# Swapping side chains on a nanobody against pantoate–beta-alanine ligase

A glutamate on a helix, with leucines and a short strand nearby, marks this site on pantoate–beta-alanine ligase from an unclassified Bradyrhizobium. The binder was a 126-residue nanobody. All structures and binding effects described here were computed, and however plausible, none was measured.

Target sequence: MSSRNRYLIQEERRRAGAIRGGLFAARAEFQAGERDGKELLVIAEQYLETVDRLQYLELFDADTLEPVESPLHRPATLCAAAYIGSTHLIDNVLLDRICPVAAPSCL

Starting nanobody: QVQLVESGGGLVQAGDSLRLSCAASGRKISFYDTAWFRQAPGKEREFVAAINNDGDSTYYADSVRGRFTISKDNAKNTVNLRMNSLKSEDTAIYYCAAQTPSLRGLYRDDDWYDYWGQGTQVTVSS

The two are predicted to dock like this:
């Protein structure tokens, strides 16, 4: 494989990391107490500028996989699907109430 | 964040045509599903038409189907609403709205859309 091909593959991997970065940013805000699903979507969206085509970005109930209503009351999964070049990438994160014992928001 | 600005509204006669434009800035309009809503005096805001992010799927309210056409111009970063055979009941403020795409298709509910323009007035006289 040529050095140019390795550069292109690495650049595509860097861009793919932005999808996971957006999902993790939304999860971090959820862990900090954000329960407005629309706000969580806005947070994730900000990281997706580098995708070539966004297929979907959406919240589902983690158990039923049905659409969720805001504010979030039950565990949810935040799902994204996008294209980078011809590569179709799908990723998700669980939004579940995980409370470290020392964190004030878990009291 | 995407910003949306509507234009092309005005005063026209019944039976006339009018073209509304929604200019996006800050982000590419091809990133979003886009819709037009309208609000007549004394009425609740209602869905008019929507187009998906790719521009290949559209949906229309029954009251405008066959008269209105929604389209997307990625080169100009706009979504357009061509309104033919205008009636007095089409008088309203017209709003452009946008949201990231859903697997469930195009939403008619205004609660789905997070990004909104300020609106453009369309008045149709008899």
């Amino acid at each position: 494989m040529s050095s140019r091909n390795r550069y292109l593959i690495q650049e595509e991997r860097r861009r793919a990391g932005a999808i996971r970065g957006g999902l993790f940013a939304a999860r971090a805000e959820f862990q900090a107490g954000e329960r407005d699903g629309k706000e969580l979507l806005v947070i994730a969206e900000q990281y997706l500028e580098t995708v070539d085509r966004l297929q979907y970005l959406e919240l589902f109930d983690a158990d039923t996989l049905e659409p969720v209503e805001s504010p979030l009351h039950r565990p949810a999964t935040l799902c994204a699907a996008a294209y980078i070049g011809s590569t179709h990438l799908i990723d998700n994160v669980l939004l579940d109430r995980i409370c470290p014992v020392a964190a004030p928001s878990c009291l | 964040q995407v910003q949306l600005v509507e234009s092309g509204g005005g005063l026209v006669q019944a039976g006339d045509s009018l073209r509304l434009s929604c200019a996006a800035s800050g982000r590419k309009i091809s990133f979003y599903d886009t819709a037009w809503f309208r609000q007549a005096p004394g009425k609740e805001r209602e869905f008019v038409a929507a187009i998906n992010n790719d521009g290949d799927s559209t949906y229309y309210a029954d009251s405008v189907r066959g008269r209105f056409t929604i389209s997307k111009d990625n080169a100009k970063n706009t979504v357009n609403l061509r309104m033919n055979s205008l009636k007095s009941e089409d008088t309203a403020i017209y709003y452009c709205a946008a949201q990231t795409p859903s697997l469930r298709g195009l939403y008619r509910d205004d609660d789905w859309y997070d990004y909104w323009g300020q609106g453009t007035q369309v008045t149709v006289s008899s």

Numbering runs sequentially along each chain rather than by an antibody scheme. At the start, the target's Glu45 met side chains from the binder's CDR1 and CDR3 loops, while CDR3 also ran along the strand carrying the target's Leu57 and Glu58. Each trial was compared with the current lead, the best design up to that point.

## D114L

As for D114L, the binder ended up with better predicted binding. In CDR3, both Asp114 and Leu114 packed on the target's Lys38, whose long carbon stem may suit a nonpolar partner. Elsewhere, the binder's Arg27 traded its salt bridge with Glu49 for a hydrogen bond to the Glu45 backbone. The swap was kept.

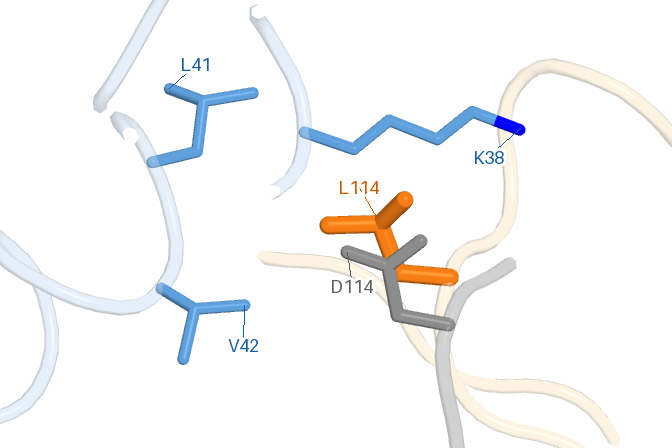
D114L near the target's Lys38, Leu41 and Val42, with the old side chain gray, the new one orange and target residues blue. In every panel, a dashed line is a polar contact in that particular model; a bond that most other predictions lack is treated as absent in the text.

## D54E and L103Y

With D54E and L103Y, predicted affinity rose. Glu54 in CDR2 preserved the salt bridge with the target's Arg53. Tyr103 in CDR3, like the leucine, packed on Tyr56 and hydrogen-bonded to Glu58 through its backbone. Longer reach or a broader ring may have helped, but neither swap could be credited alone. Both were carried forward.

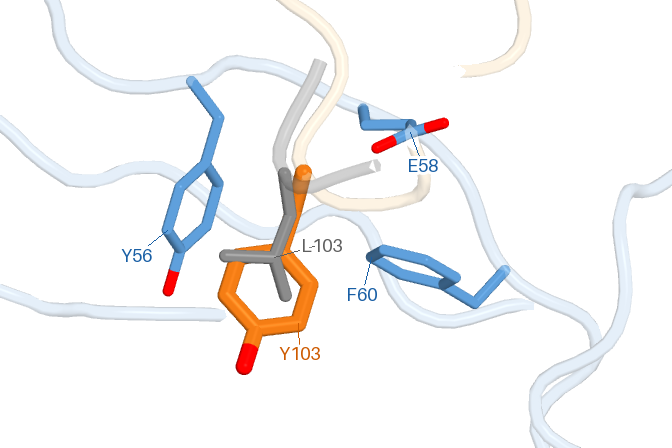
L103Y beside the target's Tyr56, Glu58 and Phe60.

## R104L

Introducing R104L sharply lowered predicted binding. In the current lead, Arg104 of CDR3 formed a salt bridge with the target's Glu66 and a hydrogen bond to the Leu65 backbone. A leucine side chain can do neither, though the variant could not be placed reliably enough to establish the cause. Arg104 stayed.

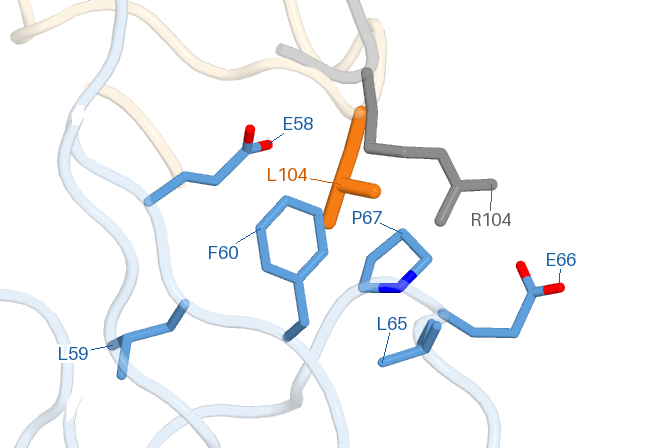
R104L, overlaid on the earlier pose, near the target's Leu65, Glu66 and Pro67.

## Y32W and Y103F

When it came to Y32W and Y103F, modelled binding got much worse. Trp32 in CDR1 still hydrogen-bonded to the target's Glu45 but no longer packed on it. Phe103 kept the backbone bond to Glu58 and lost contact with Tyr56. Even related rings apparently fitted differently, and the pair was dropped.

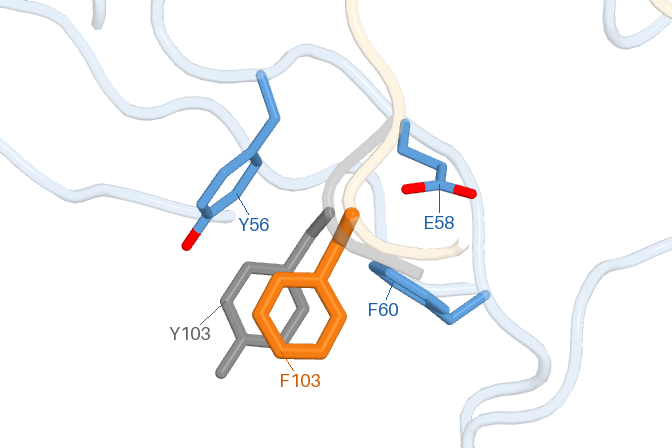
Y103F with the target's Tyr56, Glu58 and Phe60.

## T100F and R104L

With T100F and R104L, the binder appeared in the model to hold the target far less tightly. Thr100 in CDR3 had packed on the target's Glu45 and Leu57 and hydrogen-bonded to the Leu57 backbone. No dependable pose emerged. Since R104L was already damaging alone, this discarded pair said little about phenylalanine.

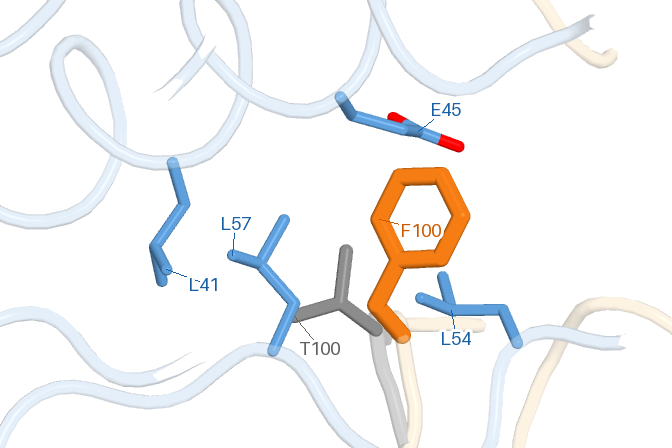
T100F, overlaid on the earlier pose, among the target's Leu41, Glu45, Leu54 and Leu57.

## T100Y

Once T100Y was introduced, predicted binding weakened greatly. Tyr100 added packing on the target's Leu41 but lost the bond to the Leu57 backbone, and the binder's Tyr32 and Tyr115 both lost their hydrogen bonds to Glu45. The large ring probably crowded a spot that threonine fitted neatly. Thr100 remained.

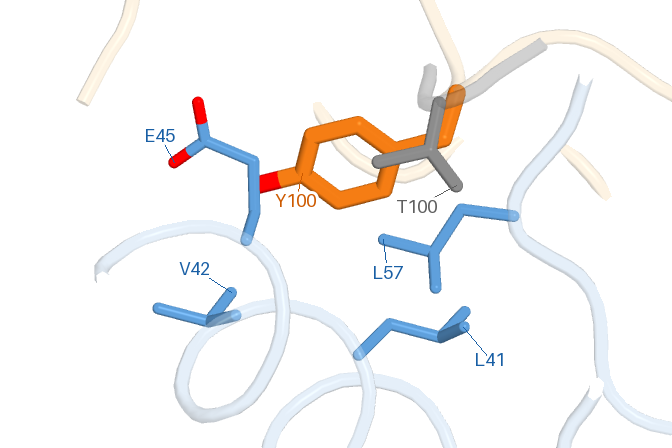
T100Y next to the target's Leu41, Glu45 and Leu57.

## D33N and P101V

As for D33N and P101V, the binder came out far worse in the prediction. CDR1 position 33 made no steady contact either way. Pro101 in CDR3 had packed on the target's Leu54 and Gln55 and paired backbone to backbone with Leu57, whereas Val101 only packed on Leu41. Proline may have held the loop against the strand, although an indirect effect of D33N remained possible. Neither swap was kept.

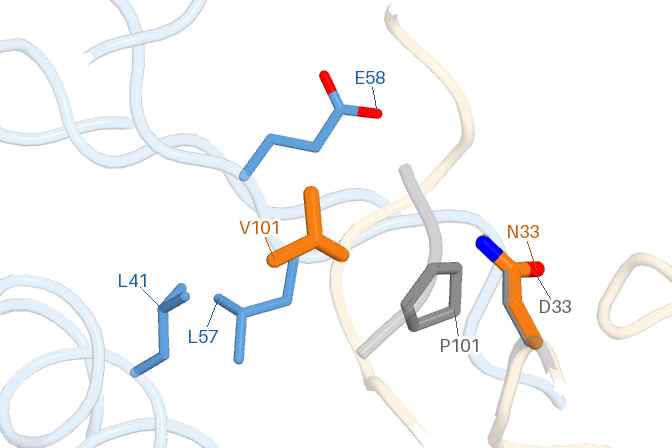
P101V and D33N, with the old binder overlaid on the new pose, and the target's Leu41, Leu57 and Glu58.

## I29L

With I29L, computed affinity went up. Neither residue at this CDR1 position touched the target steadily, so contacts did not explain the gain. Leucine's different branching may have settled the loop. It joined the current lead.

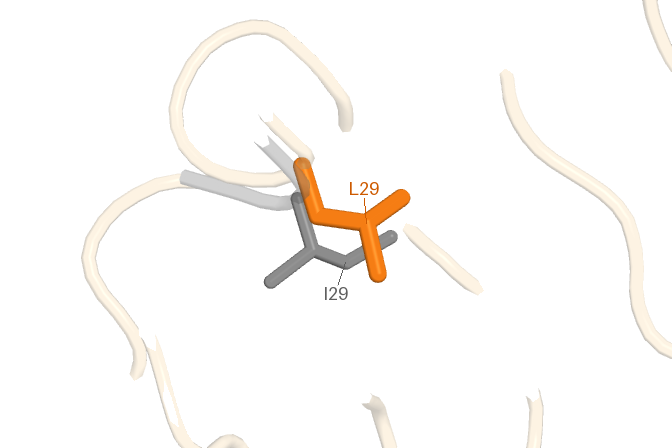
I29L, with no target residue close enough to be drawn.

## F31L

Introducing F31L lowered predicted binding. Phe31 in CDR1 had rested on the target's nonpolar Val51 and Leu54, but the smaller leucine packed on Glu49 instead. In CDR3, Tyr107 lost its contacts with Glu58 and Pro67, and Trp112 moved from Pro67 toward Lys38. The ring seemed the better match for the hydrophobic patch and was retained.

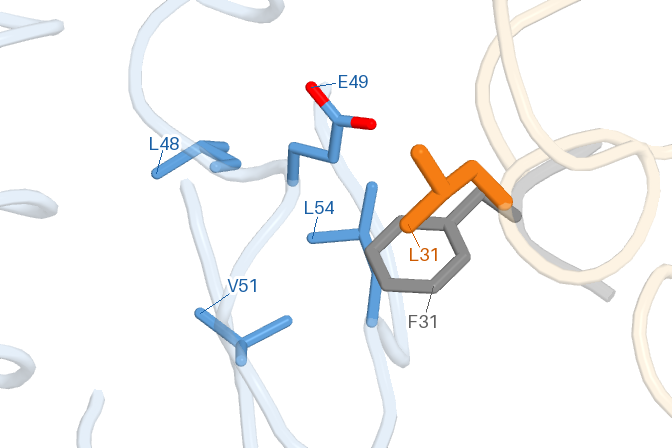
F31L near the target's Glu49, Val51 and Leu54.

## F31P and P101E

When it came to F31P and P101E, predicted binding deteriorated badly. The swaps removed the ring covering the target's Val51 and Leu54 and put a charge where proline had lain along the strand. Either could have been disruptive, and no trustworthy pose was available to tell. Both were discarded.

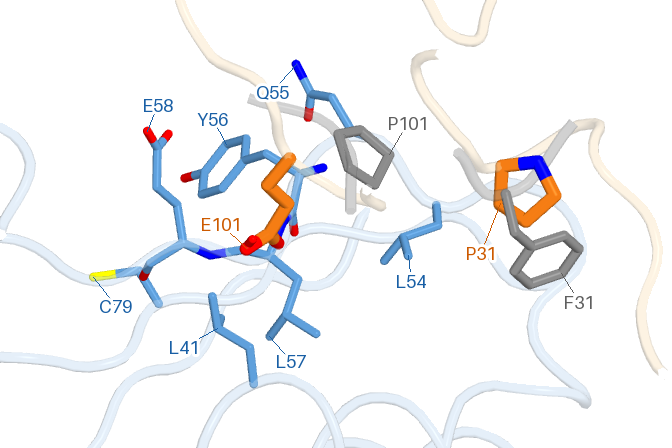
P101E and F31P, overlaid on the earlier pose, with the target's Leu54, Gln55, Tyr56 and Leu57.

## F31L and T100Q

With F31L and T100Q, the modelled binder appeared to bind much less tightly. The pose shifted, and Leu31 reached the target's Glu49 and Leu54 but not Val51. Gln100 hydrogen-bonded to Glu45 instead of the Leu57 backbone. F31L alone had cost less, suggesting that the longer glutamine added to the harm. The current lead stood.

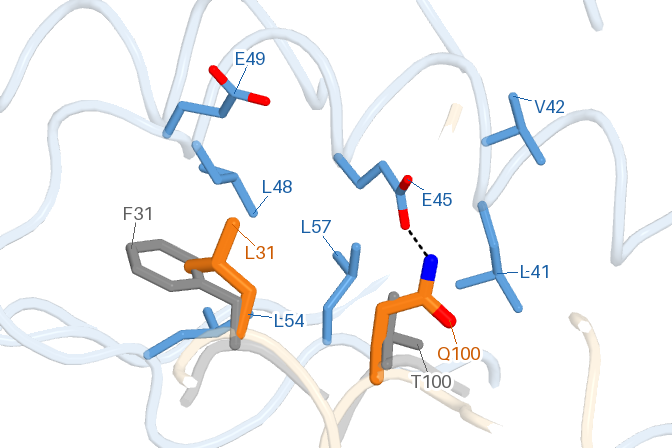
T100Q and F31L with the target's Glu45, Glu49, Leu54 and Leu57.

## F31Y

After F31Y was introduced, predicted binding weakened drastically. Tyrosine adds only a hydroxyl, but that polar tip may have been unwelcome near the target's Val51 and Leu54. The pose was too uncertain to confirm this. Phe31 stayed.

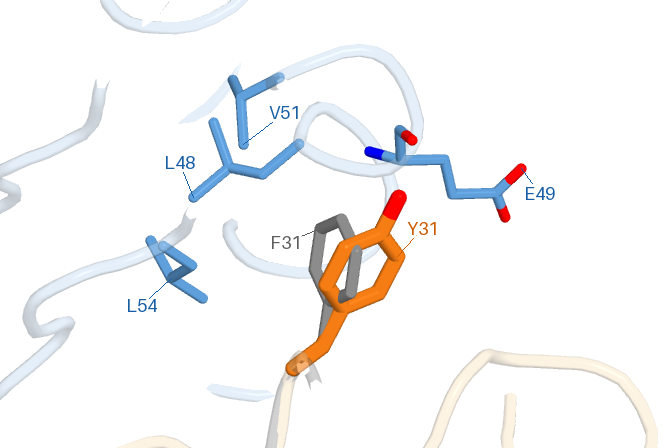
F31Y, overlaid on the earlier pose, beside the target's Leu48, Val51 and Leu54.

## S102A and W112R

As for S102A and W112R, both in CDR3, the binder was predicted to bind better. Ala102 gave up serine's hydrogen bond to the target's Glu58 and merely grazed the strand. Trp112 had packed on Pro67, Val68 and Glu69, while Arg112 hydrogen-bonded to the Val68 backbone. A positive charge may suit this acidic neighborhood, though the swaps were not tested separately. The binder's Arg104 also lost its bonds to Leu65 and Glu66, so those were apparently dispensable here. Both swaps were carried forward.

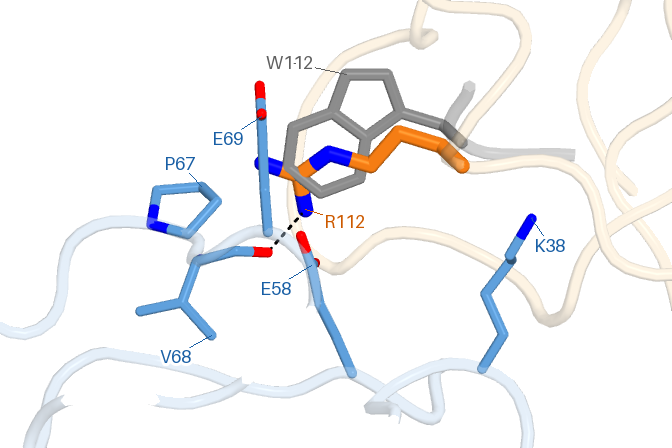
W112R near the target's Pro67, Val68 and Glu69.

## Y32N and R112M

With Y32N and R112M, expected affinity fell steeply. Asparagine is much shorter than the tyrosine that reached the target's Glu45, and methionine lacks the charged group arginine brought near Val68. With no reliable pose, the two losses could not be weighed. Neither swap was adopted.

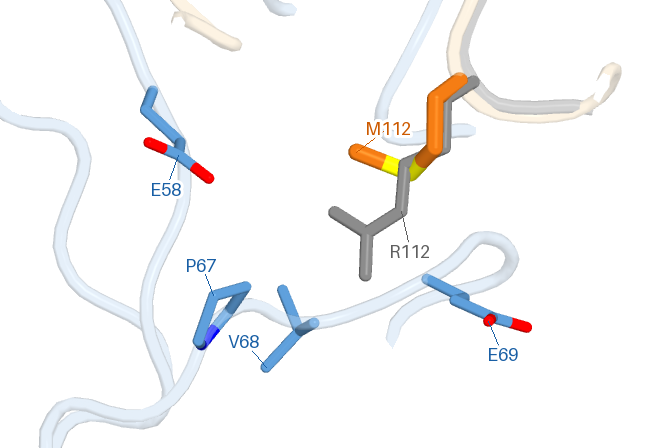
R112M, overlaid on the earlier pose, beside the target's Pro67, Val68 and Glu69.

## T100H and L114W

Introducing T100H and L114W greatly reduced predicted binding. Thr100 sat against the target's Glu45 and Leu57, and Leu114 by now packed on Lys38, Leu41 and Val42. Bulky rings may have overfilled this helix face, but the model gave no credible placement. The pair was set aside.

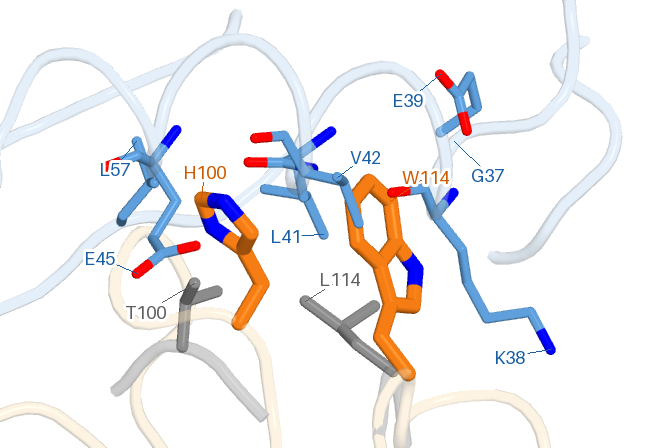
T100H and L114W, overlaid on the earlier pose, with the target's Lys38, Leu41, Val42 and Glu45.

## Y103P

When it came to Y103P, computed binding got worse. Pro103 still packed on the target's Tyr56 and Phe60, and now on Glu58 too, but the backbone hydrogen bond to Glu58 disappeared. Proline has no backbone NH to donate, which plausibly explained the cost. Tyr103 was retained.

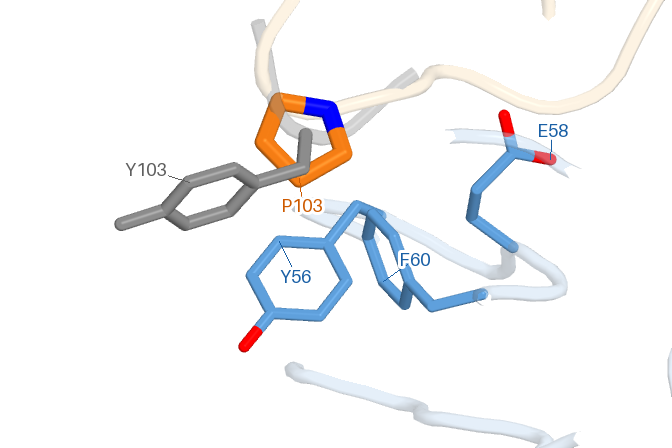
Y103P against the target's Tyr56, Glu58 and Phe60.

## Y107F and R112K

With Y107F and R112K, the binder appeared to bind less tightly in the prediction. Tyr107 had hydrogen-bonded to the target's Glu58 and packed on Glu58 and Pro67, whereas Phe107 made no steady contact. Lys112 kept the bond to Val68, and the binder's Asp111 gained a salt bridge with Lys38. The missing hydroxyl was the likelier cause, though it was not isolated. Both swaps were dropped.

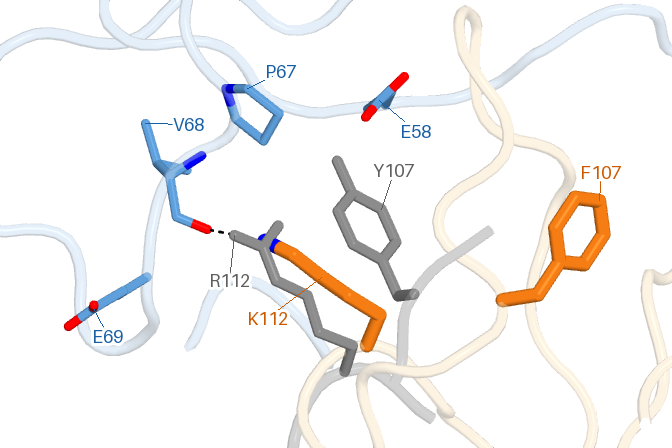
R112K and Y107F near the target's Glu58, Pro67, Val68 and Glu69.

## What this target wants from a binder

The best design carried I29L, D54E, S102A, L103Y, W112R and D114L. It had a confidently modelled interface and far better predicted binding than the start.

Final nanobody: QVQLVESGGGLVQAGDSLRLSCAASGRKLSFYDTAWFRQAPGKEREFVAAINNEGDSTYYADSVRGRFTISKDNAKNTVNLRMNSLKSEDTAIYYCAAQTPAYRGLYRDDDRYLYWGQGTQVTVSS

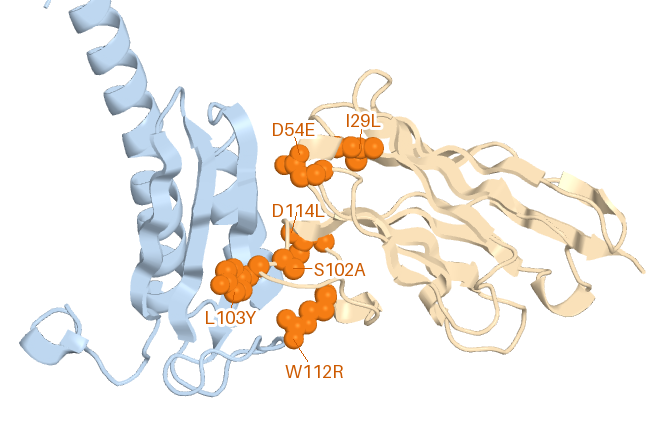
The whole final complex, with the target pale blue, the binder pale orange and side chains that differ from the start as orange spheres.

On the target's helix, the predictions favored binder tyrosines at 32 and 115 hydrogen-bonding to Glu45, Arg27 pairing with its charge, and a leucine at 114 against Lys38, Leu41 and Val42. The Val51 and Leu54 patch was best served by phenylalanine at 31.

Along the target's strand, they favored compact Thr100, Pro101 and Tyr103 bonding to Leu57 and Glu58, with the Tyr107 hydroxyl also reaching Glu58. An acidic residue at 54 suited Arg53, and arginine at 112 suited the loop around Val68, though its gain came together with Ala102.

The predictions argued against larger residues at 100, a smaller or more polar one at 31, proline at 103 and leucine at 104. Extra packing did not make up for lost hydrogen bonds to the strand.